# Side-chain replacements in a minibinder against an ADP-ribosylglycohydrolase family protein

Target, an ADP-ribosylglycohydrolase family protein or one domain of it: MENIVKAGIFGVCVGDALGVPVEFKTRETLKAFPVENMREFGSWNQPKGTWSDDSSLTLCIAEELTKGYDLEKIGQSFVKWVKYGHWTAHGRLFDIGGTTRHSIARLIKGESAKFSGNIFEEDNGNGSLMRTLPLAFYLKDEENIEKLYQMVKEVSSITHGHFRSVFACFIYVIFAIELIKGKDKKQAYHHTQEVVLQFAEIQGFNPKEIQLFDRVLKNDISEYHEDSISSGGYVLHSLEASLWCFLNSENYAEAVLKAVNLGEDTDTTGAITGGIAGIYYGFESIPKEWVDVLARKEDIEKLCEKLEKVQNKINYENRK

Starting minibinder, 63 residues: MRKLTAVPIDDEDVFTFYELFDDDGHLYDGLLFPDPNVKVSSVEQDGDELTVEVDGETRTYTR

Here is the predicted structure of the unmutated complex.
């Protein structure tokens, strides 16, 4: 029996760590020499089992949620990441996205986490989607979908405030919640499409923005050919690729190996896929040798135990 | 032992971030300093260790 928080968070961190050594490799290169196991000293000169900013920021959010939801404290945890290497694998960060960098600089200057994020169309990298998973555990029994959306929007908007980034995070959180509740992955996906499209219509979201998600929301992303799945850093592509990999897998390892072997933004595709694959297939499905080499696995486990306890308390309070 | 090219990403005034490139021009590592205007004059790599000359001092980073 597994802690579902542990399954998802380790799923993120292992998927991230699988991708770090091959980030920026092309899909063609990885077809010739596919990733089959944890590597070391590749694209980022890091030892085996090293996770990156994807996991760091996920762990920062998870840690603050153990103390209750406080947007400003989440923002300050990102500041601690930058200033002190808080939640880094080896005591220092080695990667940080441009939009995230600008937003954290604003937080350091004293701006509120409500206004620190970028809102422009060009700021739709995957840097909020990659770290949003902990909200699924915190919100799994939230019946007020507007409150759920607002919290997802607020946390994304610490760095990424444009609608596309927010909406991608919302889709991912809704889907993760369906999986946490134990639904079959195809049933979870179908229900997510229904809930999200109904919410978008009720809210009157811009139809031109919504139609950009048609491959995920109106069509079945799992039915697309691999050649049409982009694996770069654009948030919509990351959402599509991670769902495609997860829905076309039969176990955790298959899901995350499929993700990293798409090439390009490998650690992020691996992390996003790994989160939902971990939840769905369970912690025991993650290859033991990948968990064993994961940097700071004991620290991560302790954090997951803390968040699980808070999740149980929130469930009691949210049943109202 | 080999030398890396340190390129500053000079877009913030509250910290300093460098991208480190190998001699083929491939991105190899990143270094963030929590202070602004940190000057890196050289970076050498030996295995999993980086030796960095920063503002006239030598610093070592591992793993």
């Amino acid at each position: 029996m597994e802690n579902i928080v542990k399954a998802g968070i380790f799923g993120v961190c292992v998927g991230d760590a699988l991708g770090v050594p091959v980030e920026f490799k092309t899909r063609e290169t990885l077809k010739a020499f596919p990733v089959e196991n944890m590597r070391e000293f590749g694209s980022w000169n890091q030892p085996k089992g090293t996770w990156s900013d994807d996991s760091s920021l996920t762990l920062c959010i998870a840690e603050e949620l153990t103390k209750g939801y406080d947007l400003e404290k989440i923002g300050q945890s990102f500041v601690k990441w930058v200033k002190y290497g808080h939640w880094t694998a080896h005591g220092r960060l080695f990667d940080i996205g441009g939009t995230t960098r600008h937003s954290i600089a604003r937080l350091i200057k004293g701006e509120s986490a409500k206004f620190s994020g970028n809102i422009f169309e060009e700021d739709n990298g995957n840097g909020s989607l990659m770290r949003t998973l902990p909200l699924a555990f915190y919100l799994k029994d939230e019946e007020n979908i507007e409150k759920l959306y607002q919290m997802v929007k607020e946390v994304s908007s610490i760095t990424h405030g444009h609608f596309r980034s927010v909406f991608a995070c919302f889709i991912y959180v809704i889907f993760a919640i369906e999986l946490i509740k134990g639904k079959d992955k195809k049933q979870a996906y179908h229900h997510t499409q229904e809930v999200v499209l109904q919410f978008a219509e009720i809210q009157g979201f811009n139809p031109k923005e919504i139609q950009l998600f048609d491959r995920v929301l109106k069509n079945d992303i799992s039915e697309y050919h691999e050649d049409s799945i982009s694996s770069g850093g654009y948030v919509l592509h990351s959402l599509e690729a991670s769902l495609w990999c997860f829905l076309n897998s039969e176990n955790y390892a298959e899901a995350v190996l499929k993700a990293v072997n798409l090439g390009e933004d490998t650690d992020t595709t691996g992390a996003i896929t790994g989160g939902i694959a971990g939840i769905y297939y369970g912690f025991e499905s993650i290859p033991k040798e990948w968990v064993d080499v994961l940097a700071r696995k004991e620290d991560i486990e302790k954090l997951c135990e803390k968040l699980e306890k808070v999740q149980n308390k929130i469930n009691y309070e949210n049943r109202k | 032992m080999r030398k890396l090219t340190a390129v500053p990403i000079d877009d913030e005034d509250v910290f300093t971030f460098y991208e480190l490139f190998d001699d083929d021009g491939h991105l190899y590592d990143g270094l963030l300093f929590p202070d602004p205007n940190v000057k890196v004059s050289s970076v050498e790599q030996d295995g999993d260790e980086l030796t960095v000359e920063v503002d006239g001092e030598t610093r070592t980073y591992t793993r």

The site on the target had a helical part, made of V82, K83, R101, H102, A105, I108 and K109, and a loop part, made of F24, the stretch from F41 to P47 and the stretch from R92 to I96. The binder's loop from D11 to F15 lay against the helical part. Its third strand, Y28 to L32, ran mainly along the target loops, with binder L27, Y61 and R63 making further contacts there.

All structures and outcomes here came from computation, and none was measured.

## Trial 1: E12→L

With binder loop residue E12 replaced by leucine, predicted affinity was essentially unchanged. The glutamate had hydrogen-bonded to target H102 and packed against H102 and A105. Leucine gave up the hydrogen bond but kept that packing and also reached target R101. Elsewhere, binder D13 lost its salt bridge to target K109, and binder R63 met target Q46. Nonpolar contact may have roughly offset the lost polar interactions. The starting sequence remained the best design so far.

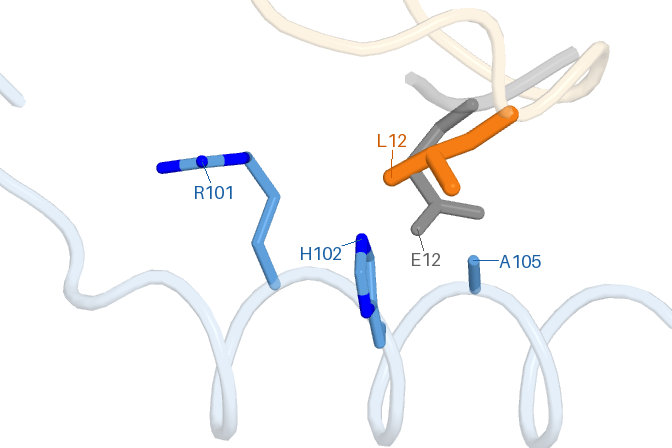
E12→L beside target R101, H102 and A105, with the old side chain in gray, the new one in orange and target residues in blue. These views use one predicted model apiece and draw its polar contacts as dashes; the discussion ignores those that don't recur across predictions.

## Trial 2: D13→Y and R63→L

Replacing binder D13 with tyrosine and R63 with leucine was predicted to diminish binding sharply. Both were loop residues: D13 had formed a salt bridge with target K109, and the C-terminal R63 had rested against target P47 and H90. The variant could not be placed reliably on the target, so it offered no new contacts to interpret. Each replacement removed a charged side chain, but their effects could not be separated. Neither was kept.

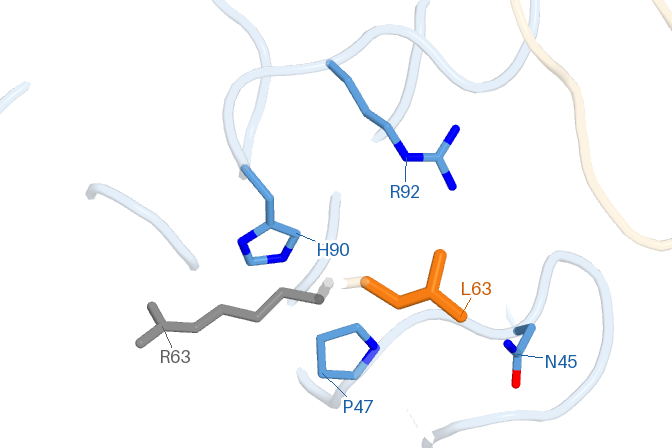
R63→L with target N45, P47, H90 and R92.

## Trial 3: G30→K

The binder ranked far worse with lysine in place of G30, in the third strand. The glycine had used its backbone to hydrogen-bond to target R92 and to the backbone of target F94. With lysine, the modelled complex was too uncertain to read. Having no side chain, glycine lets two backbones approach closely, and a long, charged residue probably could not be accommodated there. G30 stayed.

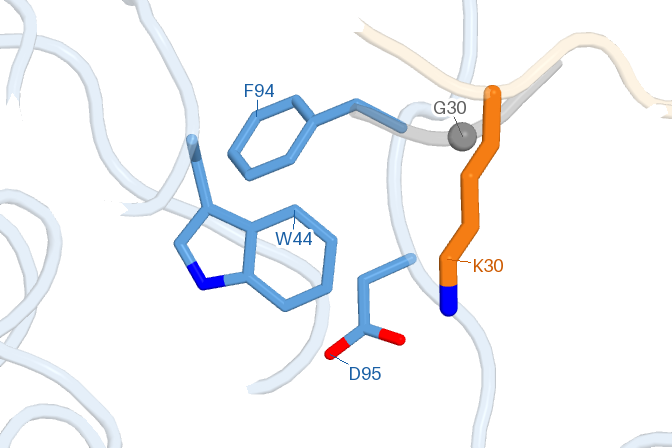
G30→K with target W44, F94 and D95.

## Trial 4: D48→T

Threonine at binder loop position 48 left the ranking about where it had been. D48 had made no consistent contact with the target. The threonine, uncharged and carrying a methyl group, packed against target F41, while binder R63 picked up contact with target Q46. These additions at the rim of the interface apparently counted for little, and the replacement was not carried forward.

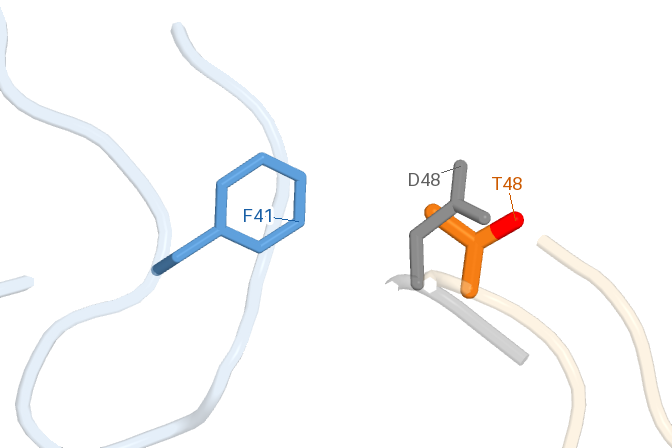
D48→T next to target F41.

## Trial 5: Y28→A and L31→I

Predicted affinity increased when two residues of the binder's third strand were replaced together, Y28 by alanine and L31 by isoleucine. Y28 had packed on target N45 and hydrogen-bonded to it, whereas alanine only grazed target S43, W44 and N45. L31 had packed on target R92, which isoleucine scarcely reached. Elsewhere, binder Q45 gained a hydrogen bond to target N45, and binder R63 packed on target Q46.

Both replaced positions lost direct contact, so their own contacts did not explain the gain, and this trial alone could not assign it to either. The double variant became the best design so far.

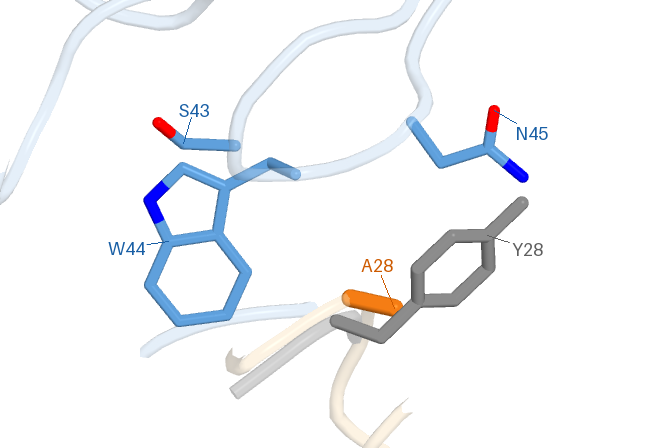
Y28→A with target S43, W44 and N45.

## Trial 6: D13→M and L32→M

Methionines at binder positions 13 and 32 gave a much lower predicted affinity. Loop residue D13 had paired with target K109, and L32, in the third strand, had sat against a nonpolar patch formed by target V82, L93 and I96. No dependable binding arrangement emerged for the variant. Methionine cannot form a salt bridge, and its flexible, unbranched chain might fill the patch less snugly than leucine. Either could have mattered, and both replacements were dropped.

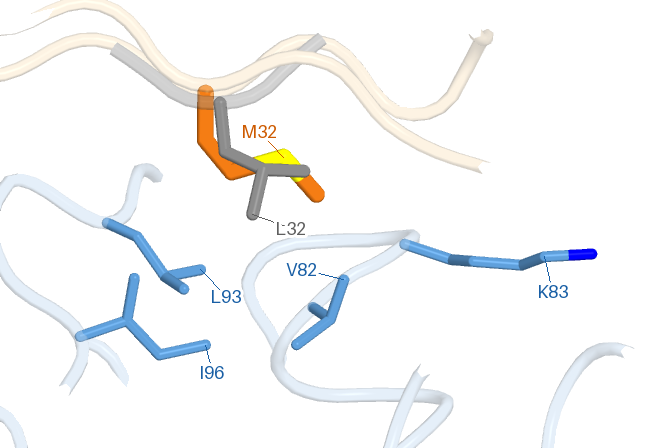
L32→M with target V82, K83, L93 and I96.

## Trial 7: G30→V

Valine at binder position 30 caused a large decrease in predicted affinity. Where glycine had made backbone hydrogen bonds with target R92 and F94, the valine variant yielded no trustworthy model of the complex. Valine is uncharged and normally suits strands, so lysine's charge was unlikely to be the whole problem in trial 3. Lack of room for a side chain fitted both results. Glycine was retained.

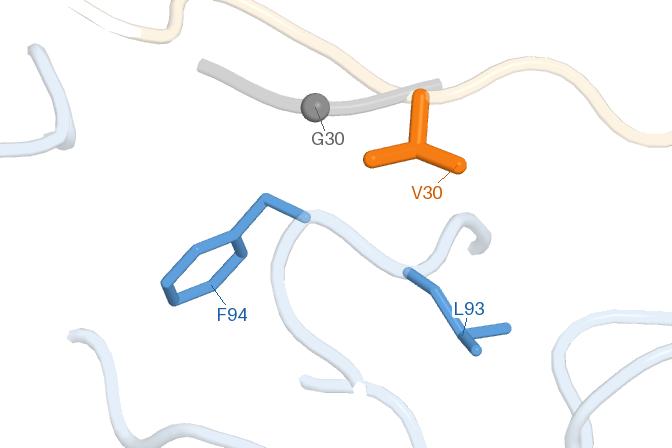
G30→V with target L93 and F94.

## Trial 8: A28→Y

Restoring tyrosine at binder position 28, with I31 still in place, was predicted to boost binding. Alanine had only brushed the target's S43 to N45 loop. Tyrosine packed against target W44 and N45 and hydrogen-bonded to N45, and a backbone-to-backbone hydrogen bond also joined the two residues. The large ring probably gave this loop a surface to settle against.

Nearby binder residues adjusted too. D29 gained packing and a hydrogen bond with target N45. R63 gained contact with target F41 and lost its contact with target Q46, a hydrogen bond to the N45 backbone and an unfavorable closeness to the positive charge of target R92.

This variant became the best design so far. It differed from the start only by L31→I, which indicated that isoleucine had driven the gain in trial 5 despite the alanine.

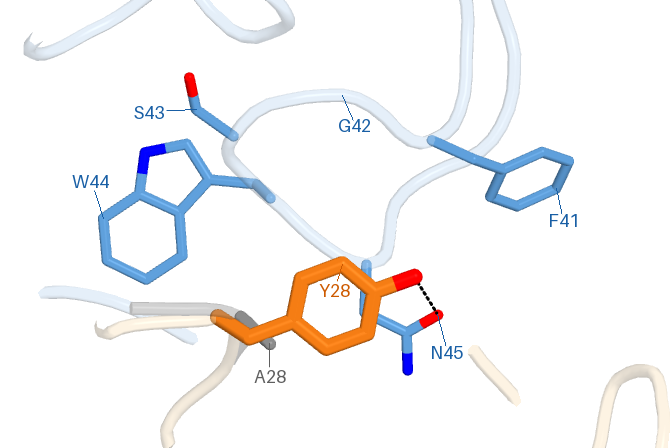
A28→Y with target F41, G42, S43, W44 and N45.

## Trial 9: G30→A

With alanine replacing binder G30, the design ranked much worse. The backbone hydrogen bond to target R92 survived, but the one to the backbone of target F94 was lost, and alanine packed on F94 instead. Binder Y28 also lost contact with target W44, and binder D29 and Q45 lost their hydrogen bonds to target N45.

A single methyl group seemed enough to hold the backbones apart and disturb the neighboring contacts. That matched the steric reading of lysine and valine, and the alanine was discarded.

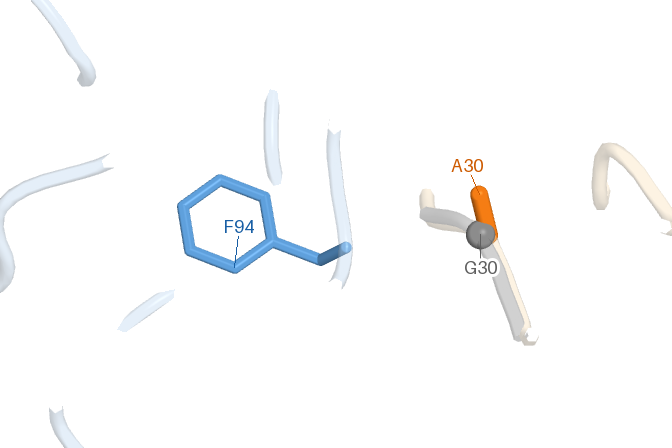
G30→A against target F94.

## Trial 10: R63→K

Exchanging the binder's terminal R63 for lysine lowered predicted affinity by a wide margin. Arginine had packed on target F41 and N45 and hydrogen-bonded to N45. Lysine made only glancing contact with target N45, Q46, P47 and R92. Binder Y28 lost its backbone pairing with N45, and binder D29 lost both its packing and its hydrogen bond there.

Positive charge alone was therefore not sufficient. Arginine's flat guanidinium group can pack and donate hydrogen bonds at once, a combination that neither lysine nor the leucine of trial 2 offers. R63 was kept.

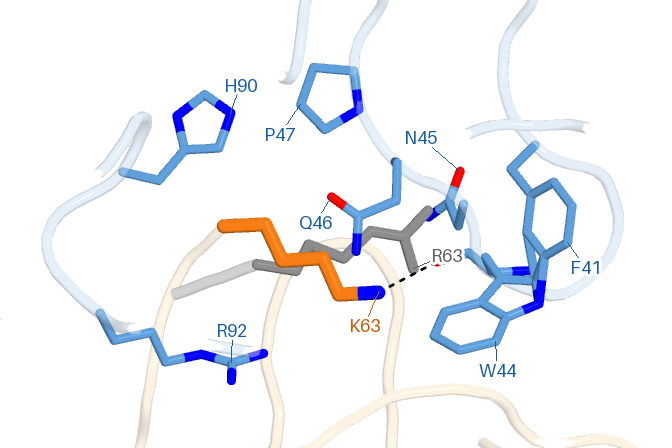
R63→K with target F41, W44, N45, Q46, P47, H90 and R92.

## Trial 11: Y61→G

Predicted affinity was far lower after Y61, in the binder's sixth strand, became glycine. The tyrosine had packed against target R92, and without it the binder had no well-defined position on the target. Aromatic rings make good partners for arginine side chains, so losing that surface was a plausible cause. Glycine could also have destabilized the strand itself. The replacement was not adopted.

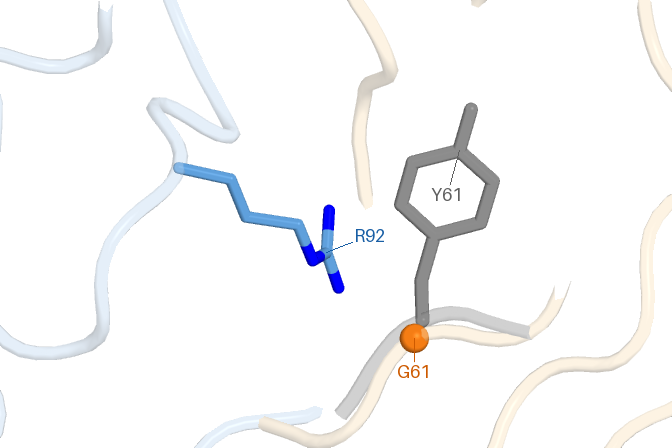
Y61→G near target R92, with the variant laid onto the earlier design's pose.

## Trial 12: L27→F and D29→G

The combination of phenylalanine at binder position 27 and glycine at position 29 ranked far worse. L27, in the loop before the third strand, had packed on target F24 and W44. D29, within the strand, had formed a salt bridge with target R92 while packing on and hydrogen-bonding to target N45. The prediction gave no reliable complex. Glycine removed a well-connected acidic side chain and phenylalanine added bulk, but the trial could not apportion the loss. Both were set aside.

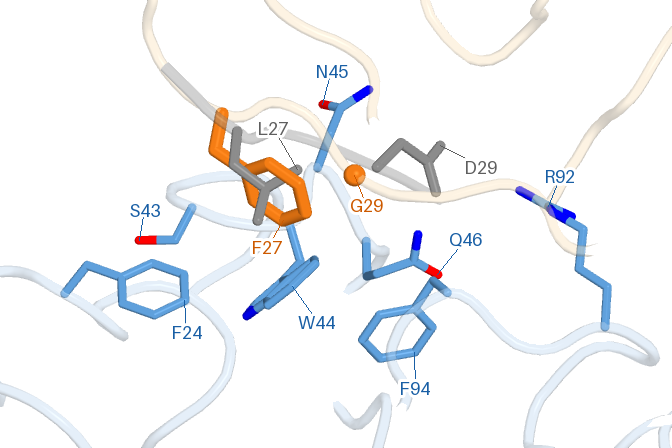
L27→F and D29→G with target F24, S43, W44, N45, Q46, R92 and F94.

## Trial 13: L27→E

Glutamate in place of binder L27 was predicted to diminish binding greatly. Leucine had touched both target F24 and W44, while glutamate reached only W44. Binder Y28 lost its packing on W44, and binder Q45 lost its hydrogen bond to target N45. Binder R63 gained a hydrogen bond to the N45 backbone but came close to the like-charged target R92. A carboxylate was probably a poor match for the two aromatic side chains, and leucine stayed.

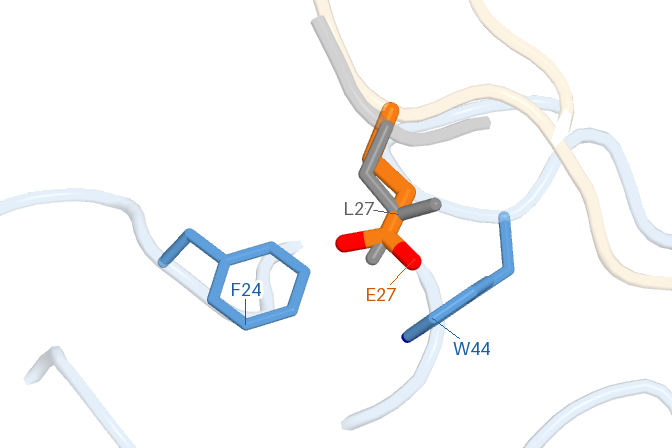
L27→E with target F24 and W44.

## Trial 14: D13→G and Y28→G

Predicted affinity decreased steeply with glycine at both binder positions 13 and 28. At position 13, the salt bridge to target K109 gave way to no stable contact. At position 28, the packing on target W44 and N45 and the hydrogen bonds to N45 dwindled to a faint touch on that loop.

Binder D11 also lost its salt bridge to target R101 and its packing on H102, and binder D29 lost its hydrogen bond to target N45. There were a few gains: the backbone of binder E12 bonded to target K109, and binder R63 reached target H90 and the N45 backbone.

The loss at position 28 agreed with tyrosine's advantage over alanine, although the share due to D13→G remained unknown. Neither glycine was carried forward.

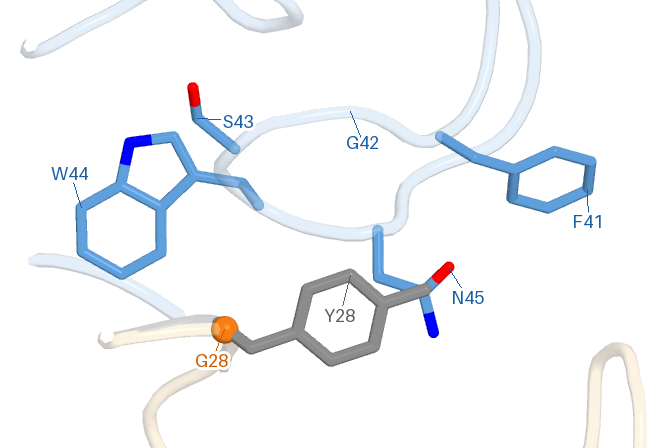
Y28→G with target F41, G42, S43, W44 and N45.

## Trial 15: L27→Y

Tyrosine at binder position 27 produced a far worse ranking. Leucine's packing on target F24 and W44 had no readable counterpart, because the variant's placement was uncertain. Aromatic neighbors evidently did not guarantee room for another ring. Taken with glutamate and the paired phenylalanine trial, this suggested a space suited to a nonpolar side chain of about leucine's size. L27 was left in place.

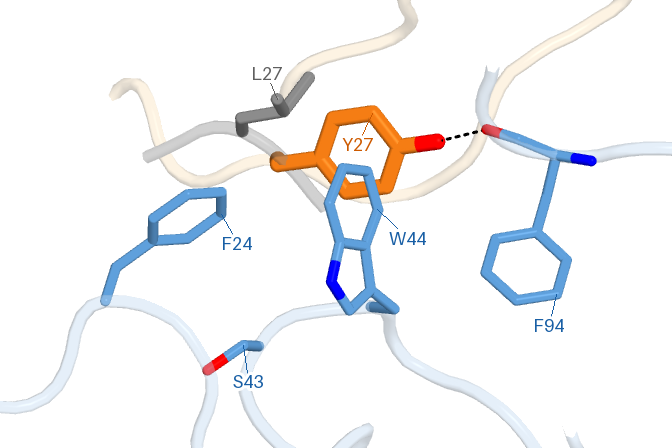
L27→Y with target F24, S43, W44 and F94.

## Trial 16: L50→N

When L50 in the binder's fifth strand became asparagine, predicted affinity was much lower. Leucine had only skimmed target N45 and R92, and asparagine made no lasting contact. Binder Y28 lost its packing on target W44, and binder D29 lost its hydrogen bond to target N45. Position 50's own contacts were too slight to explain so large a drop. Leucine may have supported the binder's fold behind the interface, which a polar residue would do less well. The replacement was not kept.

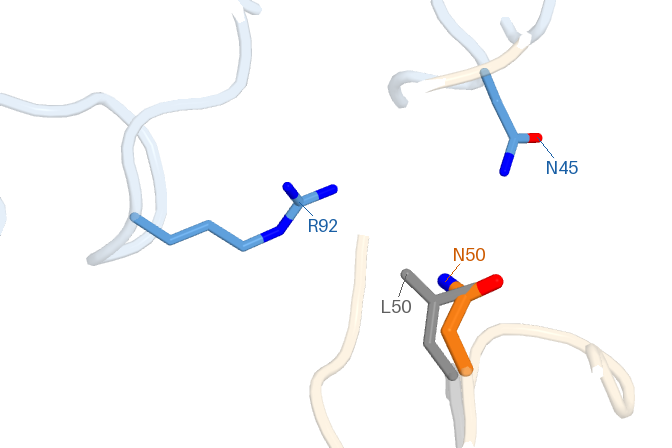
L50→N with target N45 and R92.

## The final design

The best design overall came from trial 8: MRKLTAVPIDDEDVFTFYELFDDDGHLYDGILFPDPNVKVSSVEQDGDELTVEVDGETRTYTR

It carried one net replacement, L31→I, ranked far better than the start and had a confidently predicted interface. Isoleucine made little contact with the target, so its benefit was probably indirect. Its branching near the backbone favors strand conformations and may have steadied the segment that met target N45, R92 and F94.

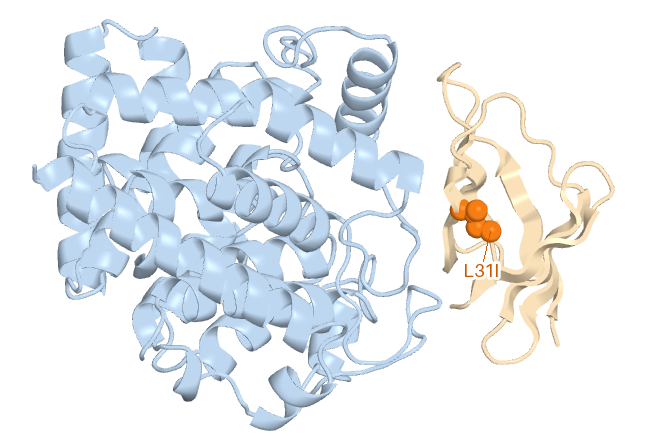
The whole final complex, with the target in pale blue, the binder in pale orange and the side chain that differs from the start as orange spheres.

## What this target wants from a binder

The predictions favored a close-fitting strand along the target loops. That meant glycine at binder position 30 for backbone pairing with target F94, isoleucine over leucine at 31, tyrosine at 28 against target W44 and N45, and leucine at 27 against target F24 and W44. They also favored arginine at 63 near target F41 and N45, tyrosine at 61 on target R92, and leucine at 50 as a likely structural support.

Binder D29 bridged to target R92, D13 bridged to target K109, and L32 covered target V82, L93 and I96. All three were replaced only in pairs, so the case for keeping each was less direct. Binder D11 paired with target R101, while V14, F15 and F17 supplied nonpolar packing around target V82, I96, A105 and I108, but these were never varied. Positions 12 and 48 each tolerated the one replacement tried.

The predictions argued against adding a side chain at binder position 30, a charged or aromatic residue at 27, a small residue at 28 or 61, lysine at 63 and a polar residue at 50. They tended to favor designs that preserved both the backbone pairing at target F94 and the hydrogen-bond network around target N45.